# Interface edits in a minibinder against a bacterial PadR protein

The target was the bacterial transcription regulator PadR N-terminal domain-containing protein.

Target sequence: MTQSISDLEVLALAALLRLGEDAYGIAIRDDIAARTGRDVSIGSLYKALQRLEDRGLVDAWIGEPTSVRGGRAKKHFRVLPAGKEALEASLRSLQNMVDGLGLDWKAS

Starting binder sequence: MDELLREAEEAYERGDNRKFAELKFELIKIVVERYDEGSPKGKELNRLMERLFEVPLDSPEALEIFKRIVELLR

Here is the predicted structure of the unmutated complex.
């Protein structure tokens, strides 16, 4: 049984893979906005991240503060192997569903 | 909630940014479990959480926002 992940969870996983180990909630939201134009609320994003963590798709921890100005300790997220697999499965399922429809989304 | 706030105040006062950040994320977990962002209270909570992430953890504003979120969760 493949447990589906939401579209926001797909975007969050993709943002995490792009941003690396310094990823945290506001950076993830900003990446989603820059890449898709979607304004995702902090509440929705953290709800998605919580669900991913609860299912073992991402890991989370509090990092040590940097020595730069305050606001230093951040909650970091990392995509776990199962999370990458879930993302790939979701993308593959979408590709299978749209194959043969003549959609022109890759060349725009 | 009162215990979470007391711990956050103590961590903030002693400059324990790691502990304060841990308590911040516990608070956020409670918020997202209890409130839909579409409700009037949920929208105010989301605005406060966004501000809390923008300010330095060692600023007085961080603690004030933490307190305000706790008050709304009561």
């Amino acid at each position: 049984m493949t447990q589906s992940i939401s579209d926001l969870e797909v975007l969050a996983l993709a943002a995490l893979l792009r941003l690396g180990e310094d990823a945290y909630g506001i950076a993830i939201r900003d990446d989603i906005a820059a890449r898709t134009g979607r304004d995702v609320s902090i509440g929705s994003l953290y709800k998605a991240l919580q669900r991913l963590e609860d299912r073992g798709l991402v890991d989370a921890w509090i990092g040590e503060p940097t020595s730069v100005r305050g606001g230093r300790a951040k909650k970091h997220f990392r995509v776990l192997p199962a999370g990458k697999e879930a993302l790939e499965a979701s993308l593959r399922s979408l590709q299978n569903m749209v194959d043969g429809l003549g959609l022109d989304w890759k060349a725009s | 909630m009162d215990e979470l706030l007391r711990e956050a105040e103590e961590a903030y006062e002693r400059g324990d940014n790691r502990k304060f950040a841990e308590l911040k994320f516990e608070l956020i977990k409670i918020v997202v479990e209890r409130y839909d962002e579409g409700s009037p209270k949920g929208k105010e909570l989301n605005r406060l959480m966004e501000r809390l992430f923008e300010v330095p953890l060692d600023s007085p504003e961080a603690l004030e926002i933490f307190k305000r979120i706790v008050e709304l969760l009561r």

All structures and effects on binding were computed rather than measured.

## The binder's second helix and its flanking contacts

The first variant changed binder phenylalanine 25 to tyrosine and valine 32 to lysine, both in helix 2. Phe25 had rested against target Tyr46, Ile62 and Lys75, and Val32 against target Lys47. The predicted effect, relative to the starting design, was to reduce binding greatly. No reliable bound pose emerged. A lysine beside target Lys47 may have been repelled, although the edits were not separated. The starting design remained the running best.

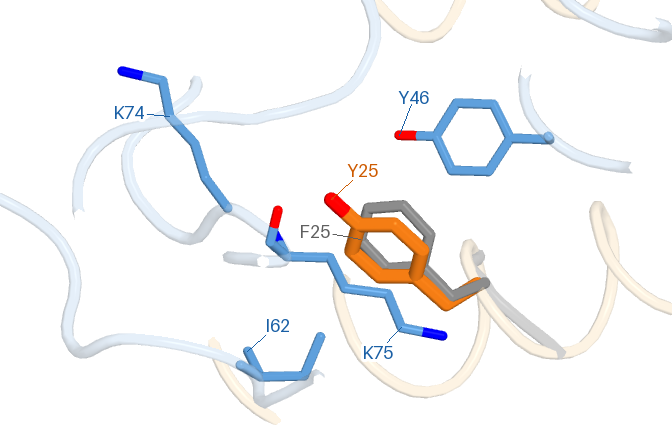
Phenylalanine 25 to tyrosine, overlaid on the earlier design's pose, with the old side chain in gray, the new one in orange and target Tyr46, Ile62, Lys74 and Lys75 in blue. The close-ups each come from a single predicted structure, whose polar contacts are dashed; some don't hold up in repeat predictions, and the text doesn't count them.

The next variant changed asparagine 17 to histidine, asparagine 46 to valine and leucine 57 to methionine. Binder Asn17 in helix 2 had grazed target Pro65 and Ala73, Asn46 in helix 3 had hydrogen-bonded to the backbone of target Ile42 and Gly43, and loop residue Leu57 had met target Ala73. Its predicted binding was judged worse, and its placement was uncertain. Valine's side chain cannot form hydrogen bonds, which may have contributed.

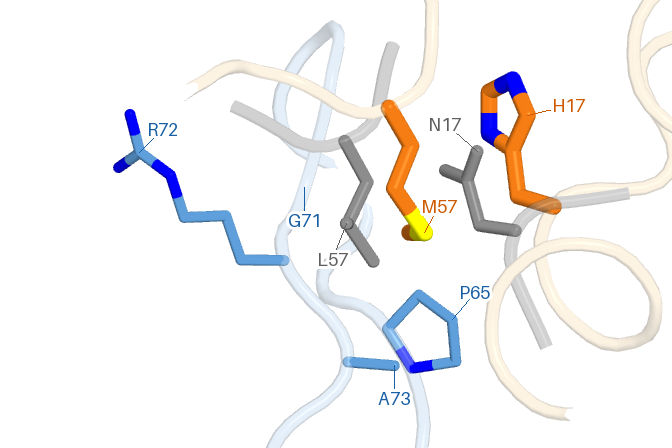
Leucine 57 to methionine and asparagine 17 to histidine, with target Pro65, Gly71, Arg72 and Ala73.

Valine 32 to isoleucine and leucine 57 to valine altered the side chains touching target Lys47 and Ala73, respectively. Under these edits, modelled binding was essentially unaffected. Binder Ile32 reached target Tyr46, Lys47 and Gln50, while Val57 only brushed target Gly71 and Ala73. Both sites stayed nonpolar, and small packing changes may have cancelled. Neither edit was kept.

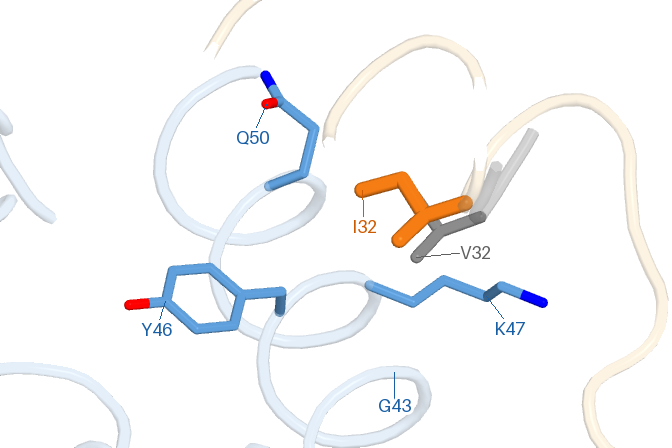
Valine 32 to isoleucine, with target Gly43, Tyr46, Lys47 and Gln50.

Another variant combined phenylalanine 25 to tryptophan, glutamate 37 to leucine and asparagine 46 to valine. Binder Phe25 had lain against target Tyr46, while loop residue Glu37 and Asn46 had hydrogen-bonded along target Ser41 to Ser44. With these edits, the binder was predicted to hold the target far less firmly. No dependable pose was found. Losing the polar anchors and enlarging the ring were both plausible causes.

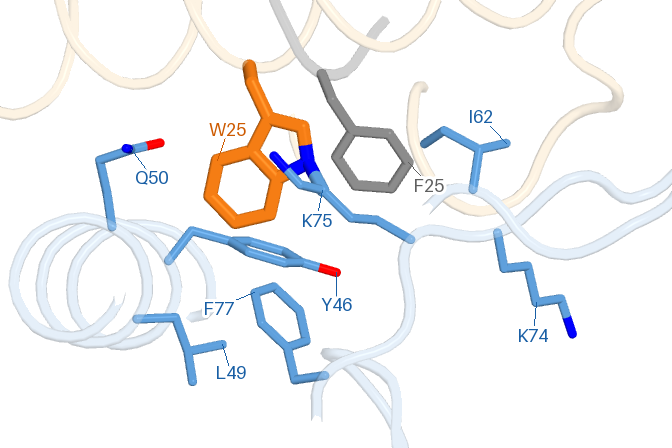
Phenylalanine 25 to tryptophan, with target residues including Tyr46, Ile62, Lys75 and Phe77.

Alanine 21 to isoleucine and glutamate 22 to leucine changed neighbours in helix 2. Ala21 had lightly touched target Ile62 and Ala73, and Glu22 had leaned on target Ile62. In silico, affinity declined relative to the running best. The binder could not be placed reliably, but a branched isoleucine may have been too bulky for the alanine's space.

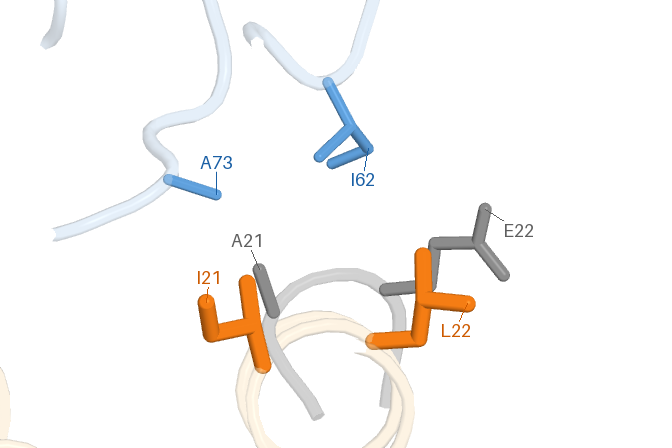
Alanine 21 to isoleucine and glutamate 22 to leucine, with target Ile62 and Ala73.

Phenylalanine 25 to tyrosine was then paired with glutamate 37 to serine, altering the ring beside target Tyr46 and the partner of target Ser41 and Ser44. When introduced into this binder, the edits had little effect on predicted binding and were not adopted. Binder Ser37 still hydrogen-bonded to those serines, and Tyr25 met target Tyr46 and Lys75 but no longer Ile62. Tyrosine therefore seemed tolerable, pointing to binder Lys32 as the likelier problem in the first variant.

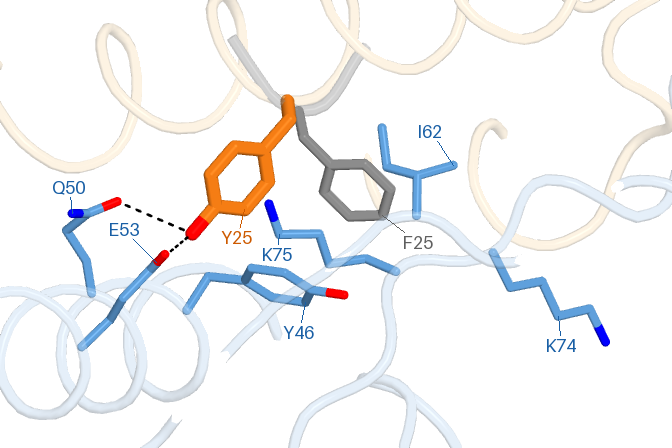
Phenylalanine 25 to tyrosine, with target residues including Tyr46, Gln50, Ile62 and Lys75.

Phenylalanine 25 to isoleucine and lysine 29 to serine shortened two helix 2 side chains, the first lying against target Tyr46, Ile62 and Lys75 and the second against target Gln50. Their computed effect was to reduce binding. No pose was well defined, but isoleucine may have been a poor substitute for a broad aromatic face.

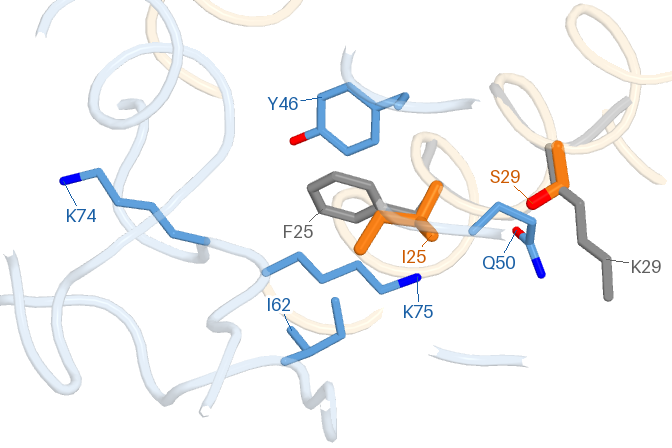
Phenylalanine 25 to isoleucine and lysine 29 to serine, overlaid on the earlier design's pose, with target Tyr46, Gln50, Ile62 and Lys75.

## The target's long loop and the Ile42 patch

Arginine 18 to methionine was combined with serine 39 to threonine. Binder Arg18 in helix 2 had formed a salt bridge with target Glu64 and a hydrogen bond to the target Ile62 backbone, whereas loop residue Ser39 had no lasting contact. Predicted binding was judged better, and this variant became the running best. Met18 lay against target Glu64 and Pro65, binder Val32 gained contact with target Tyr46, and Thr39 remained unengaged. Nonpolar packing may have suited this loop better than a charge pair competing with water, though neither edit was tested alone.

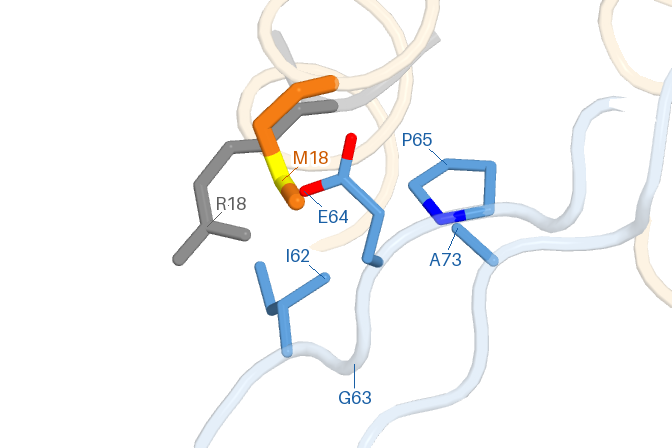
Arginine 18 to methionine, with target Ile62, Gly63, Glu64 and Pro65.

Glutamate 50 to aspartate and valine 55 to isoleucine followed. Binder Glu50 in helix 3 had rested on target Ile42, and loop residue Val55 had skimmed target Arg72. Under these edits, modelled binding was worse. Without a trustworthy pose the cause was unclear, although the shorter aspartate may have lost packing that mattered in this design.

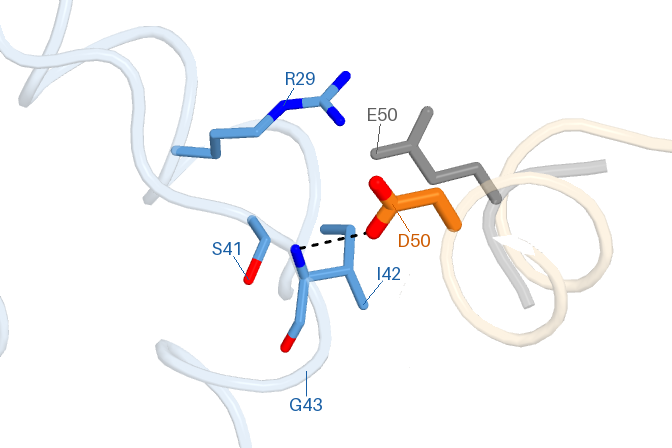
Glutamate 50 to aspartate, with target Arg29, Ser41, Ile42 and Gly43.

The next variant changed glutamate 50 to lysine and leucine 57 to phenylalanine. Glu50 had touched target Ile42, and Leu57 had nestled among target Pro65, Arg72 and Ala73. With these edits, the binder was expected to hold the target less firmly, and its position was unresolved. Lysine may have been repelled by target Arg29, the salt-bridge partner of Glu50 in the starting design, and the ring may have crowded the loop.

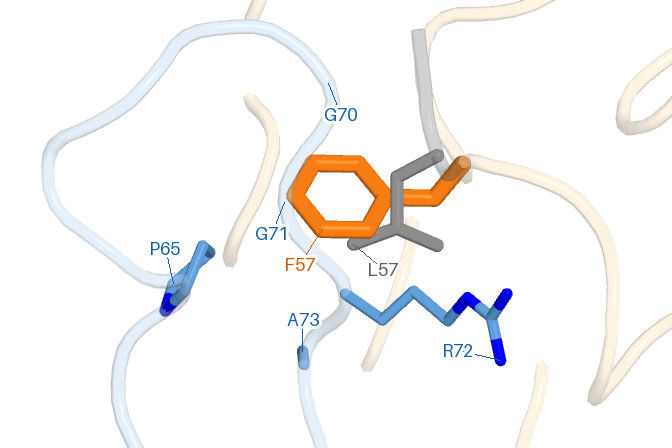
Leucine 57 to phenylalanine, with target Pro65, Gly71, Arg72 and Ala73.

Glycine 42 to alanine and leucine 52 to methionine, both in helix 3, accompanied leucine 57 to valine. Only Leu57 had consistently touched the target, at Pro65, Arg72 and Ala73. In silico, affinity improved over the running best, and all three edits were carried forward. Binder Ala42 and Met52 made no persistent contact and Val57 merely grazed target Gly71, but the binder Val32 backbone gained a hydrogen bond to target Lys47. The edited residues' contacts did not explain the gain, although alanine may have steadied the helix.

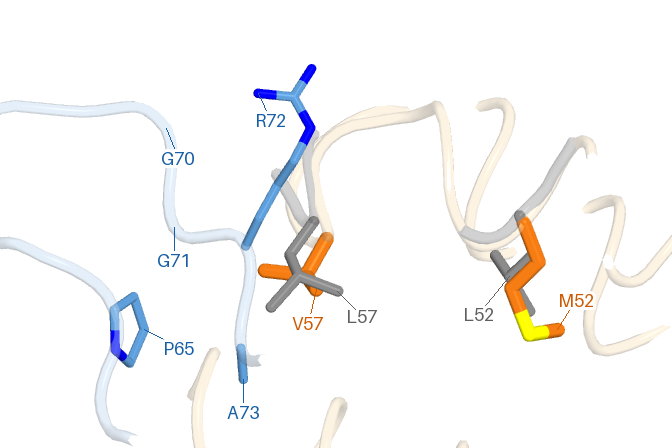
Leucine 57 to valine and leucine 52 to methionine, with target Pro65, Gly71, Arg72 and Ala73.

## The aromatic centre and its rim

Phenylalanine 25 to asparagine was paired with lysine 29 to leucine. Binder Phe25 had sat among target Tyr46, Ile62, Lys74 and Lys75, and Lys29 against target Gln50. The predicted effect was to reduce binding sharply. Asn25 retained only target Ile62 and Lys75, Leu29 scarcely reached target Gln50, and the binder Tyr35 backbone lost its hydrogen bond to target Lys47. A small polar amide probably could not replace the ring against target Tyr46.

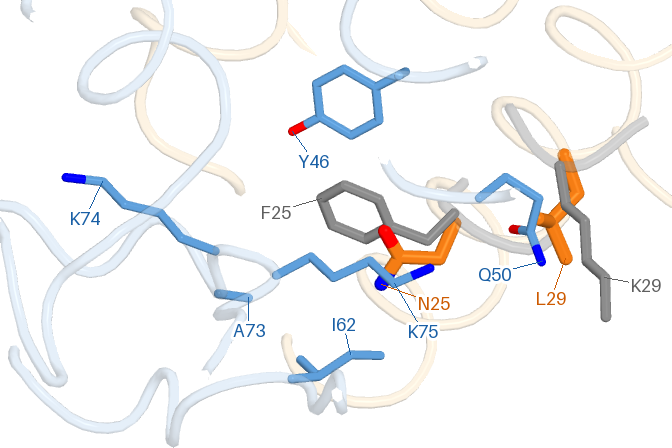
Phenylalanine 25 to asparagine and lysine 29 to leucine, with target Tyr46, Gln50, Ile62 and Lys75.

Glutamate 22 to tryptophan and valine 57 to glutamine replaced residues that had leaned on target Ile62 and brushed target Gly71, respectively. Predicted binding was judged about equivalent, so the running best was unchanged. Binder Trp22 still met target Ile62, and Gln57 made fuller contact with target Gly71. Neither larger side chain found a new partner, which may explain the lack of benefit.

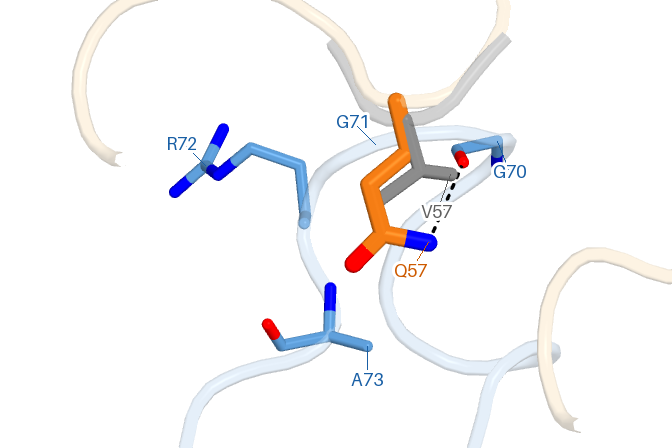
Valine 57 to glutamine, with target Gly70, Gly71, Arg72 and Ala73.

Another variant changed lysine 24 to phenylalanine in helix 2 and lysine 43 to arginine in helix 3. Lys24 had only just reached target Ala73, and Lys43 had no stable contact. Under these edits, modelled binding was far better, and both joined the running best. Their own contacts were unchanged. Elsewhere, binder Val57 settled against target Arg72 and Ala73, and Lys29 approached the like-charged target Lys75. Binder Val32 lost its hydrogen bond to target Lys47, and Phe53 left target Ile42. These mixed shifts did not account for so large a gain, which might have reflected better packing within the binder.

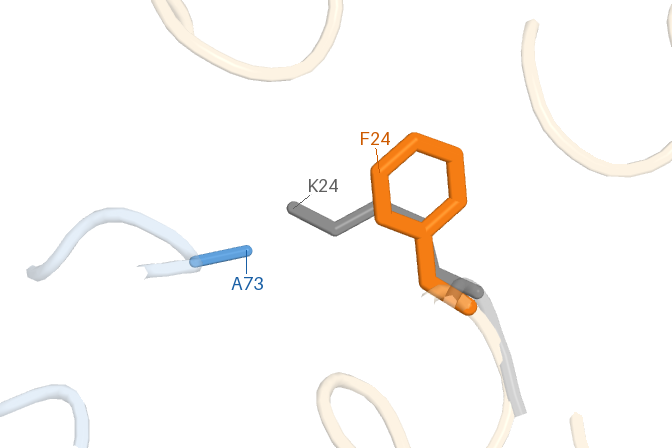
Lysine 24 to phenylalanine, with target Ala73.

Phenylalanine 25 to tryptophan, glutamate 50 to lysine and glutamate 54 to histidine were made together. Binder Phe25 had touched target Tyr46, Ile62 and Ala73 through Lys75. In helix 3, Glu50 had paired with target Arg29 and rested on target Ile42, and the Glu54 backbone had hydrogen-bonded to target Arg72. With these edits, the binder was predicted to hold the target less firmly. Trp25 hydrogen-bonded to the target Ala73 backbone, but binder Ile28 lost target Tyr46, and His54 only skimmed target Ile26 and Arg72. Binder Lys50 faced target Arg29, and exchanging that salt bridge for repulsion likely contributed.

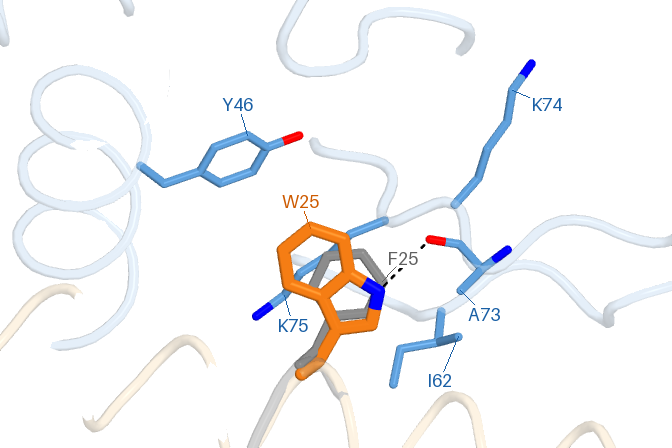
Phenylalanine 25 to tryptophan, with target Tyr46, Ile62, Ala73, Lys74 and Lys75.

## Polar contacts along the target's helices

Lysine 29 to serine was combined with valine 55 to isoleucine. Binder Lys29 had lain against target Gln50 near target Lys75, and Val55 had brushed target Gly71 and Arg72. In silico, affinity was on par with the running best, which was retained. Ser29 hydrogen-bonded to target Gln50, and Ile55 stayed peripheral. The new bond and relief from a like charge may have balanced the lost packing.

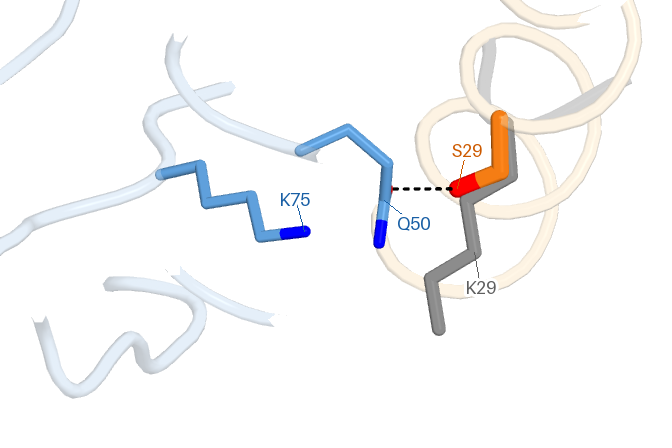
Lysine 29 to serine, with target Gln50 and Lys75.

Lysine 29 to serine and valine 55 to isoleucine were tried again with glutamate 50 to aspartate, shortening the residue that met target Arg29 and Ile42. When introduced into this binder, they had essentially no effect on predicted binding and were not kept. Ser29 again bonded to target Gln50. Binder Asp50 preserved the salt bridge but left target Ile42, which binder Phe53 now touched. This compensation may explain why aspartate was tolerated here, whereas the earlier aspartate variant, built on a different design, had fared worse.

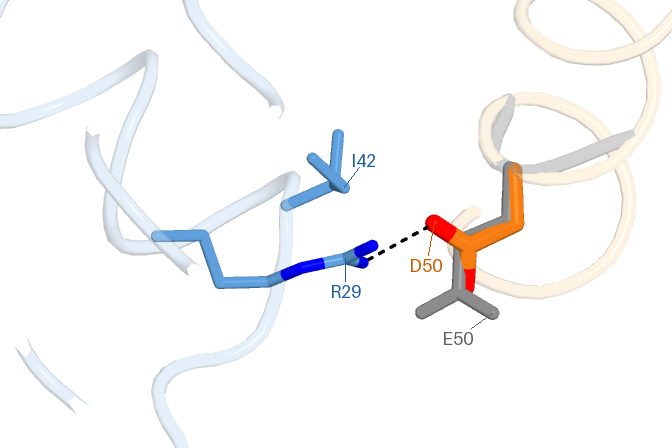
Glutamate 50 to aspartate, with target Arg29 and Ile42.

Glutamate 37 to asparagine was paired with asparagine 46 to methionine. Binder Glu37 had hydrogen-bonded to target Ser41 and Ser44, and Asn46 to the backbone of target Ile42 and Gly43. The computed effect was to reduce binding greatly. Asn37 made no lasting contact, and Met46 simply rested on target Gly43. Binder Phe24 and Phe53 gained packing, but Asn17, Tyr35 and Met49 lost contacts, and Glu33 neared the like-charged target Asp54. Losing the polar anchors probably let the whole interface shift.

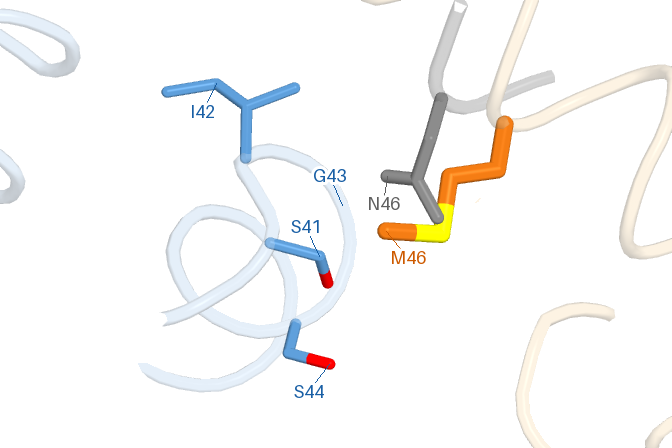
Asparagine 46 to methionine, with target Ser41, Ile42, Gly43 and Ser44.

## The whole interface

The best design carried arginine 18 to methionine, lysine 24 to phenylalanine, serine 39 to threonine, glycine 42 to alanine, lysine 43 to arginine, leucine 52 to methionine and leucine 57 to valine. Its predicted binding was far better than that of the starting design, and its interface was modelled with confidence.

Final binder sequence: MDELLREAEEAYERGDNMKFAELFFELIKIVVERYDEGTPKARELNRLMERMFEVPVDSPEALEIFKRIVELLR

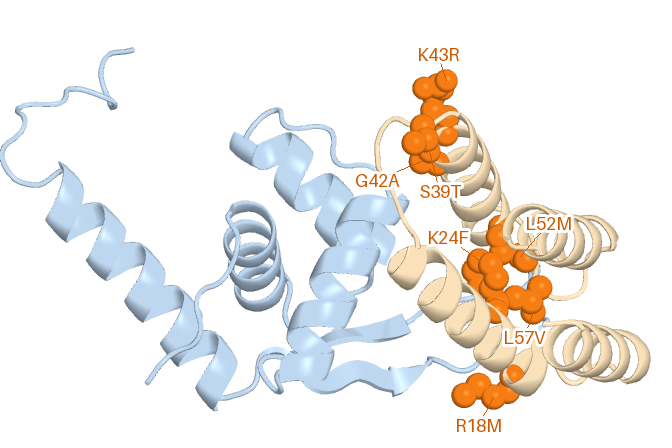
The final complex, with the target in pale blue, the binder in pale orange and side chains that differ from the start as orange spheres.

The predictions favored a nonpolar centre with polar anchors around it. Binder position 25 was best served by phenylalanine among target Tyr46, Ile62 and Lys75, with tyrosine apparently tolerated. Binder Ile28, Phe53 and a valine or isoleucine at 32 surrounded target Tyr46. The favored anchors were binder Asn46 on the target backbone, glutamate or serine at 37 for target Ser41 and Ser44, and an acidic residue at 50, most reliably glutamate, opposite target Arg29.

Along the target's long loop, the favored design used binder Met18 and Val57, although position 57 also accepted glutamine. Every improvement included edits with little or no target contact, so the binder's own fold may also have mattered. Within the limits of edits tested in groups, the predictions argued against lysine at binder positions 32 or 50, tryptophan or nonaromatic residues at 25, nonpolar replacements for Asn46, and possibly added bulk at 21.